Scientist: The target is a pathogenicity island protein from Enterobacterales: MLSKLKKIPLLDNVRISTGDGCLLMEIEERAARGYLCTLSLVLAIFLDTLENFPLETVRYITNVLAGCQGTHDYALQLTQDGGWLCCYYGKNMAAEIMAVELEKHLALTRYLASVIACQVKTERGK

The starting minibinder is: SDEEKIEEAKKYHRKMKKLFAKYLNTGDKKYLEEIKKVYEEGKEVLKSVQPALKFFIKFVEKNL

Backbone model:
Amino acid sequence: MLSKLKKIPLLDNVRISTGDGCLLMEIEERAARGYLCTLSLVLAIFLDTLENFPLETVRYITNVLAGCQGTHDYALQLTQDGGWLCCYYGKNMAAEIMAVELEKHLALTRYLASVIACQVKTERGK
Amino acid sequence: SDEEKIEEAKKYHRKMKKLFAKYLNTGDKKYLEEIKKVYEEGKEVLKSVQPALKFFIKFVEKNL
């Protein structure tokens, strides 16, 4: 898995966390994490800090992700470190296919991050 | 097969996500109870593909 991810040009600094054994990396300067399971790799791409996820924002994102067939396999994860956009990747998925899917994952991440940033500016009024 | 287990896990996850959207839209805790039932039904499959889901379920239980 580690060697496969290092072949993907979008991913930088792919390494194993010393604490919990998850994968750490960046995707085009965004923090990203990998959780290796028995059958899959779950990739999480950073959206924003936790303070930028009030209930209205969480509700909006959850409805977007639940409402479309193209987005129904993505999930919002909220942790102490922030909000993350998660998706499953098959363990045996070819690196070229994974790269294509990762571009879509990043595009959705950027879209949602821009929506969050816009909502934060509107709420603060400045 | 592995692909079948992944697709089954996705079905459980989609179901829980739709229920969570309903909870957020209505405030009705019956949807949190339903999420817990779906998780228990699919727990073994979900463990093999989504280890981080335990934090979400912890949130659900805390808010029941």

Colleague: All structures and binding effects here are predicted from computer models, not measured.

Scientist: The first step is H13R. Binder His13, in helix 1, only grazes target Ala75 and Tyr88. What happens?

Colleague: It ranks worse than the start, which remains the parent. No reliable bound structure emerges to explain why.

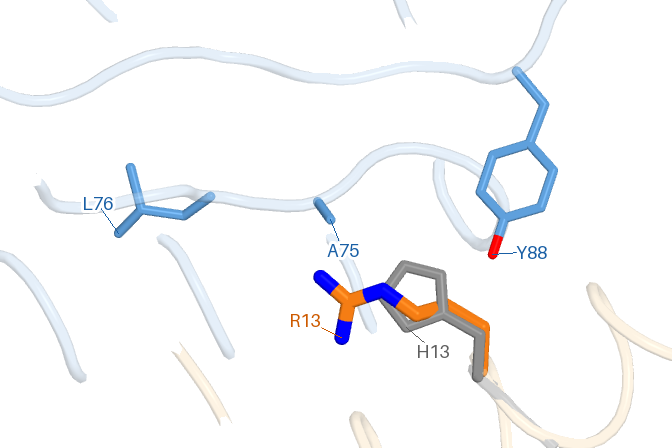
H13R near target Ala75 and Tyr88, with the old side chain gray, the new one orange and target residues blue. Only one of the repeated predictions is pictured each time, with dashes for its possible hydrogen bonds; the text counts only contacts that most of the models share.

Scientist: What about I6L+H13I+Q50I? Binder Ile6 rests on target Leu39, while His13 and the loop's Gln50 both brush target Tyr88.

Colleague: Predicted affinity is lower. The binder's placement is uncertain, and none of the mutations can be singled out.

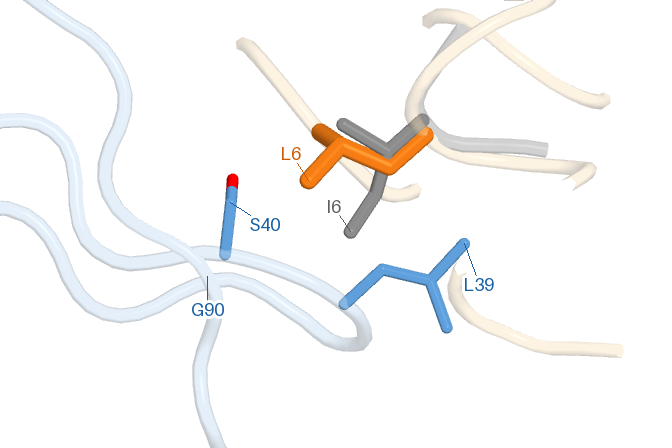
I6L beside target Leu39, Ser40 and Gly90.

Scientist: And K5R+K17L+N25M? Binder Lys5 touches target Leu39, Lys17 hydrogen-bonds to the target backbone at Leu65, His72 and Tyr74, and Asn25 bonds to target Asn63.

Colleague: A predicted loss. Without a dependable model of the complex, the cause stays open.

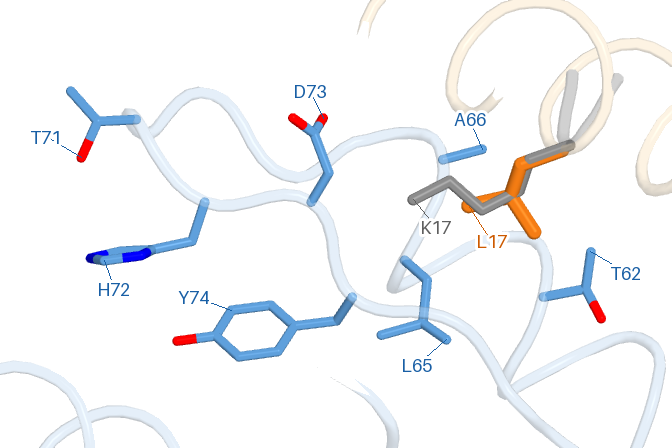
K17L among target Leu65, Ala66, His72 and Tyr74.

Scientist: K5I+F20V changes binder Lys5, on target Leu39, and Phe20, which just reaches target Thr62.

Colleague: It ranks worse, with no clear binding position. Both new residues are beta-branched, which may strain helix 1.

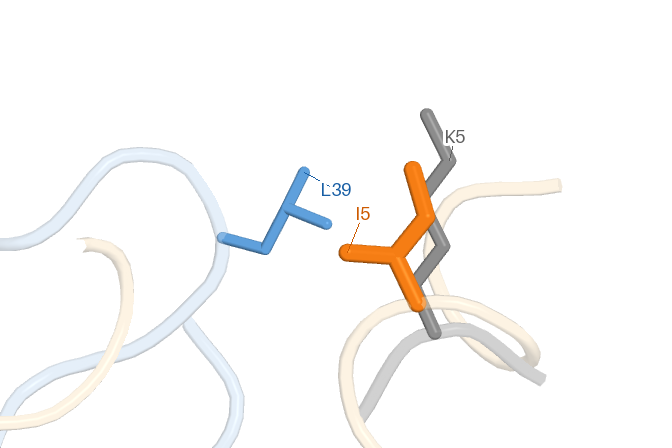
K5I next to target Leu39.

Scientist: How does A21I+N25T+V49L fare? Binder Ala21 and Asn25 meet target Asn63. Val49, in binder helix 2, lies against target Leu39 and Tyr88, its backbone bonding to Ser40.

Colleague: Predicted affinity is far lower, and the geometry is too uncertain to assign blame.

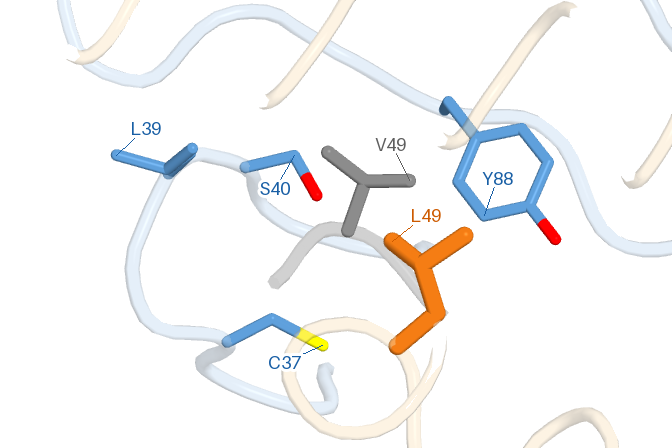
V49L near target Leu39, Ser40 and Tyr88.

Scientist: Then N25T+V49L, at the same contacts with target Asn63, Leu39 and Tyr88, but keeping binder Ala21?

Colleague: A large predicted loss, again without a trustworthy structure. So the damage doesn't require A21I.

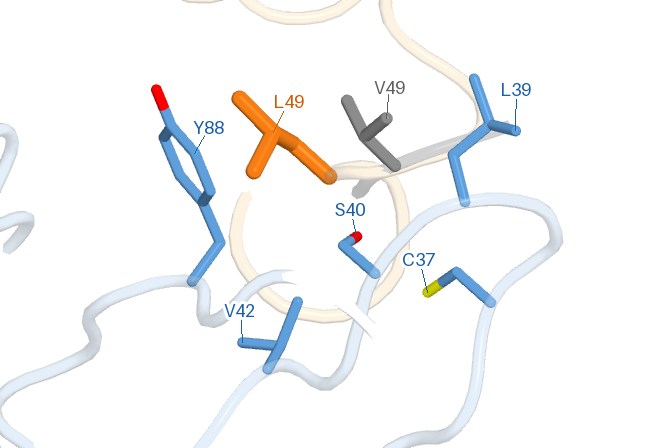
V49L with target Cys37, Leu39, Val42 and Tyr88.

Scientist: What does N25A do alone? Binder Asn25 leans on target Arg59 and hydrogen-bonds to Asn63.

Colleague: It ranks far worse and cannot be placed reliably. Alanine lacks the amide, so that hydrogen bond probably matters. Replacing Asn25 may have hurt the earlier combinations too.

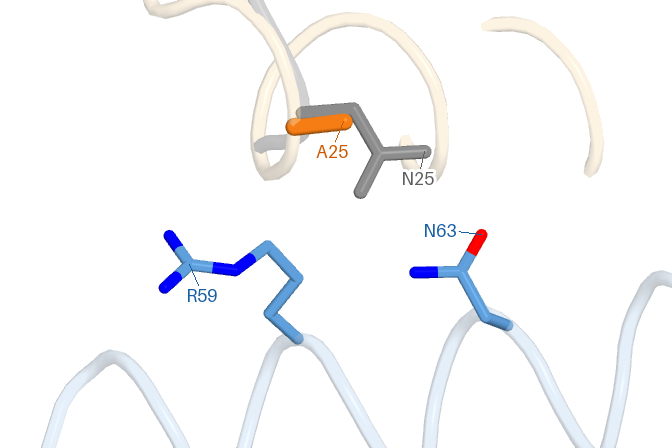
N25A laid onto the parent's pose, beside target Arg59 and Asn63.

Scientist: And K17S? Besides its backbone bonds, binder Lys17 lies along target Leu65, Ala66 and His72.

Colleague: Predicted affinity is lower. The new contacts are unresolved, but serine is probably too short to fill that space.

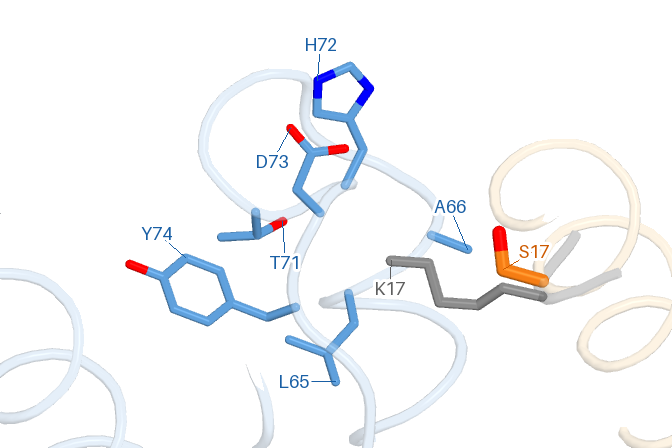
K17S laid onto the parent's pose, near target Leu65, Ala66 and His72.

Scientist: I6M swaps binder Ile6, on target Leu39, for a longer, flexible side chain.

Colleague: The ranking is essentially unchanged, so the parent stays. Met6 also reaches target Ser40 and Tyr88, but extra contact needn't raise predicted affinity.

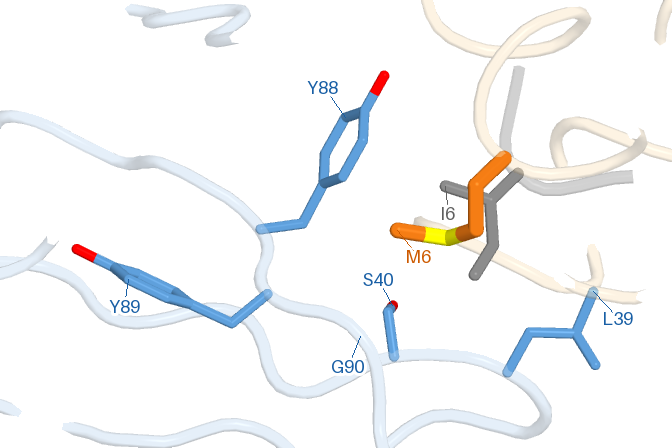
I6M beside target Leu39, Ser40 and Tyr88.

Scientist: What about K17L alone, replacing the binder lysine that bonds to the target backbone and touches Leu65, Ala66 and His72?

Colleague: A large predicted gain, and it becomes the parent. Leu17 keeps those packing partners, while binder His13 now bonds to the backbone of target His72 and Tyr74. Leucine probably fills the site without the cost of burying a charge. The accompanying mutations in K5R+K17L+N25M apparently masked this benefit.

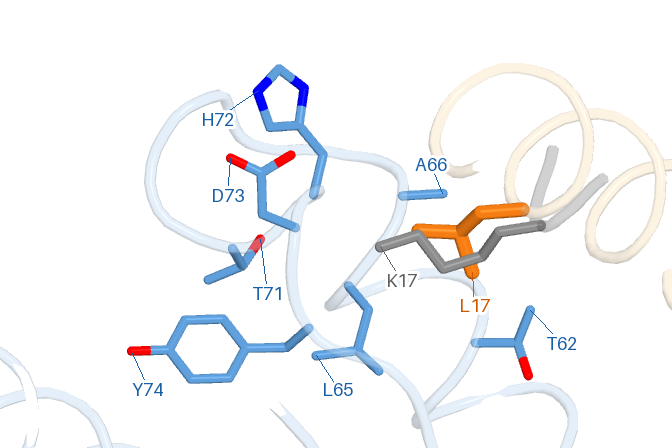
K17L with target Leu65, Ala66, His72 and Tyr74.

Scientist: Now I6M+H13Y+Q50I. Binder Ile6 touches target Leu39, His13 holds those backbone bonds plus one to target Tyr88, and Gln50 rests on that tyrosine.

Colleague: It ranks far worse, with no settled placement. I6M was neutral earlier, so suspicion falls on the other two. Tyrosine may be unable to reproduce the histidine's bonds.

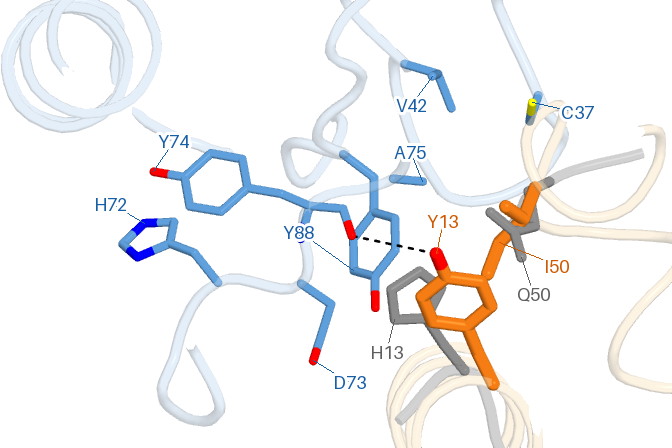
H13Y+Q50I near target His72, Tyr74 and Tyr88.

Scientist: And S48L+A52F? Binder Ser48 pairs backbone to backbone with target Thr38 and Leu39. Ala52, in binder helix 3, has no lasting contact.

Colleague: Predicted affinity is higher, and both carry forward. Leu48 keeps the pairing and adds packing against target Thr38, while Phe52 reaches target Tyr35 and Gln77, although binder Val49 leaves target Tyr88. More buried nonpolar surface probably helps, but neither mutation is isolated.

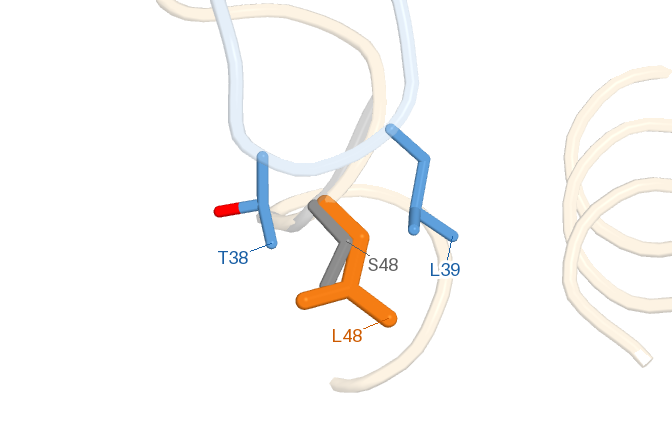
S48L against target Thr38 and Leu39.

Scientist: What of H13R+D28N+Q50Y? Binder His13 bonds to target His72, Tyr74 and Tyr88, Asp28 makes no steady contact, and Gln50 touches target Tyr88.

Colleague: It ranks better and becomes the parent. Arg13 keeps the backbone bonds, Tyr50 lies on target Tyr88, Asn28 stays off the interface, and binder Pro51 gains target Val42. Credit can't be divided. H13R alone hurt the starting design, so context seems to matter: perhaps Lys17 competed for the same backbone oxygens.

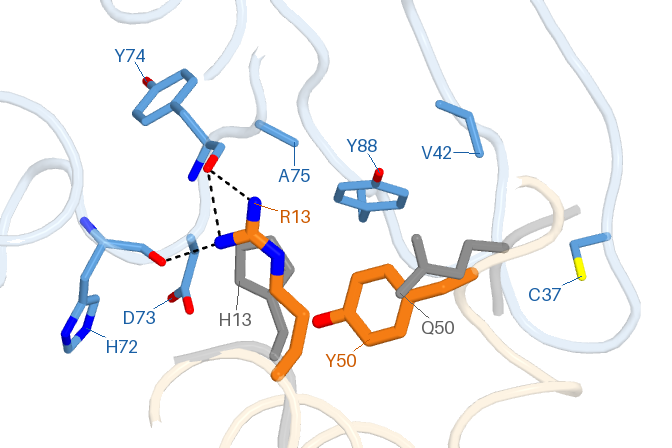
H13R+Q50Y with target His72, Tyr74, Ala75 and Tyr88.

Scientist: How about D2L+K18T+L24F? Binder Asp2 touches target Leu39, Lys18 skims target Ala66, and Leu24 nestles against target Val58, Arg59 and Thr62.

Colleague: A large predicted loss, with no credible complex. Phenylalanine may crowd the leucine's site, though either other mutation could contribute.

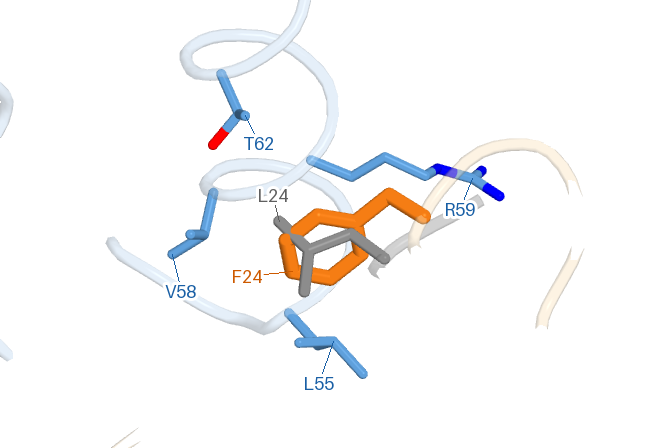
L24F among target Leu55, Val58, Arg59 and Thr62.

Scientist: R13K keeps the charge of binder Arg13, which bonds to the backbone of target His72 and Tyr74 and touches Ala75.

Colleague: Predicted affinity is lower. Lys13 keeps the Tyr74 bond and gains a salt bridge to target Asp73, but both it and binder Arg14 lose their bonds to His72. Arginine's broad head probably spans the backbone oxygens better.

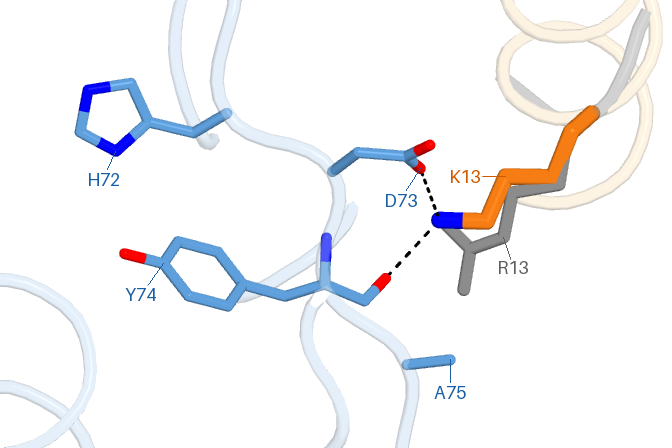
R13K beside target His72, Asp73 and Tyr74.

Scientist: And L17A+L48I+F52D? Binder Leu17 sits on target Leu65, Ala66 and His72, Leu48 on target Thr38 and Leu39, and Phe52 on target Tyr35.

Colleague: It ranks far worse, and its contacts are unresolved. Alanine may leave a cavity, isoleucine may disturb the backbone pairing, and aspartate puts charge where a ring was. Their shares are unknown.

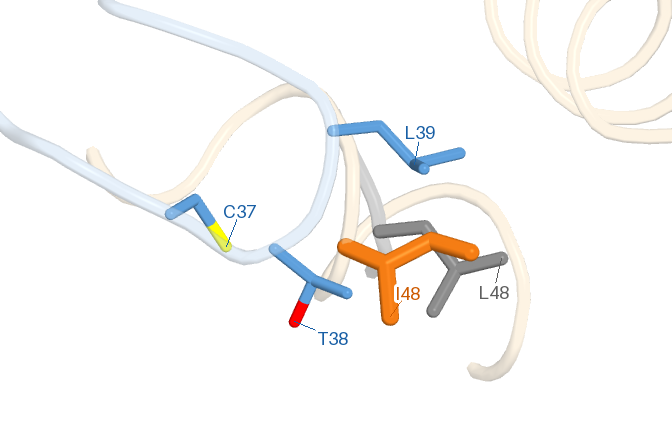
L48I near target Cys37, Thr38 and Leu39.

Scientist: What does K18L do, where binder Lys18 hardly reaches target Ala66?

Colleague: A predicted loss. Leu18 does settle against Ala66, but binder Lys5 loses target Leu39, and Arg14 its bond to target His72. The local contact may not repay those shifts.

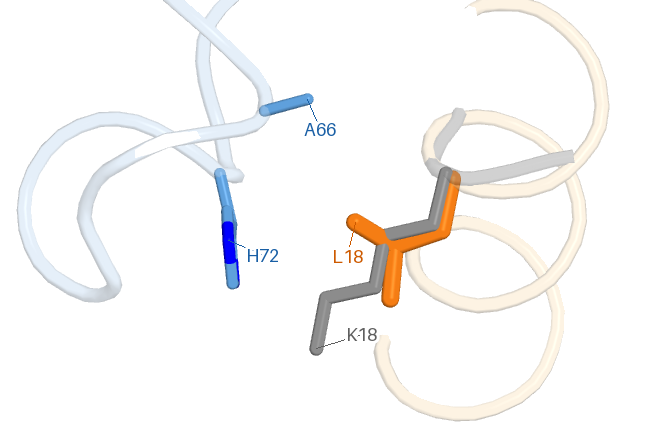
K18L with target Ala66 and His72.

Scientist: Then A21V+E33K? Binder Ala21 lightly meets target Thr62, Asn63 and Ala66, while Glu33 has no stable target partner.

Colleague: Predicted affinity is far lower. Neither new residue adds contact, and binder Arg13 and Arg14 lose their bonds to target His72, though other contacts form nearby. Valine might nudge the helix, but the contacts don't clearly explain so large a drop.

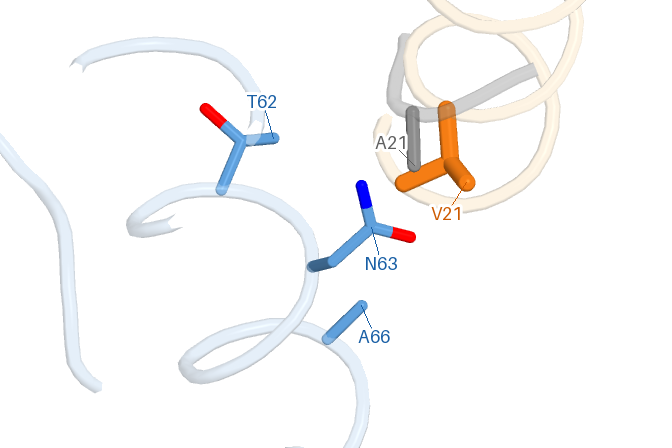
A21V facing target Thr62, Asn63 and Ala66.

Scientist: And P51E? Binder Pro51, in the loop, rests on target Cys37 and Val42.

Colleague: It ranks far worse. Glu51 only grazes Cys37 and loses Val42, and binder Arg14 loses its bonds to target His72 and Asp73. Proline probably supplies both a nonpolar surface and a stiff loop.

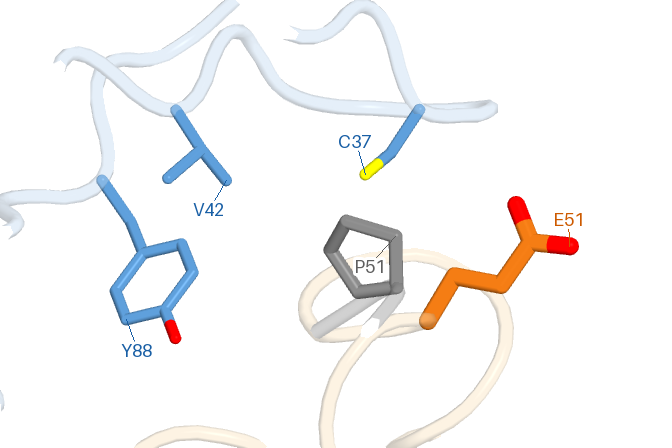
P51E beside target Cys37, Val42 and Tyr88.

Scientist: Which design is best overall?

Colleague: The one carrying H13R+K17L+D28N+S48L+Q50Y+A52F, which ranks far better than the start and has a confidently predicted interface: SDEEKIEEAKKYRRKMLKLFAKYLNTGNKKYLEEIKKVYEEGKEVLKLVYPFLKFFIKFVEKNL

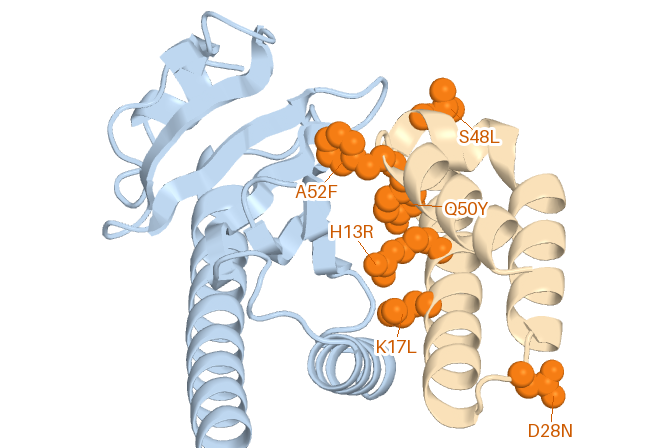
The final complex, with the target pale blue, the binder pale orange and side chains that differ from the start as orange spheres.

Scientist: So what does this target want from a binder?

Colleague: Along binder helix 1, the predictions favor leucine at 17, against target Leu65, Ala66 and His72. With that in place, they favor a hydrogen-bond donor at 13 that spans the backbone of target His72 and Tyr74, arginine rather than lysine. They also favor keeping Asn25 for target Asn63. The best design retains Leu24 against target Val58, Arg59 and Thr62, and Arg14 at target His72 and Asp73.

Around the binder loop, they favor Pro51 on target Cys37 and Val42. Leu48, with its backbone paired to target Thr38 and Leu39, and aromatic residues at 50 and 52, facing target Tyr88 and Tyr35, are supported only in combinations.

They disfavor small residues at 17, removing the amide at 25, glutamate at 51 and leucine at 18. Bulk at 21 or 24 is suspect, though never isolated. Added hydrophobic surface seems to raise predicted affinity only where it fits and leaves the hydrogen bonds around target His72 in place.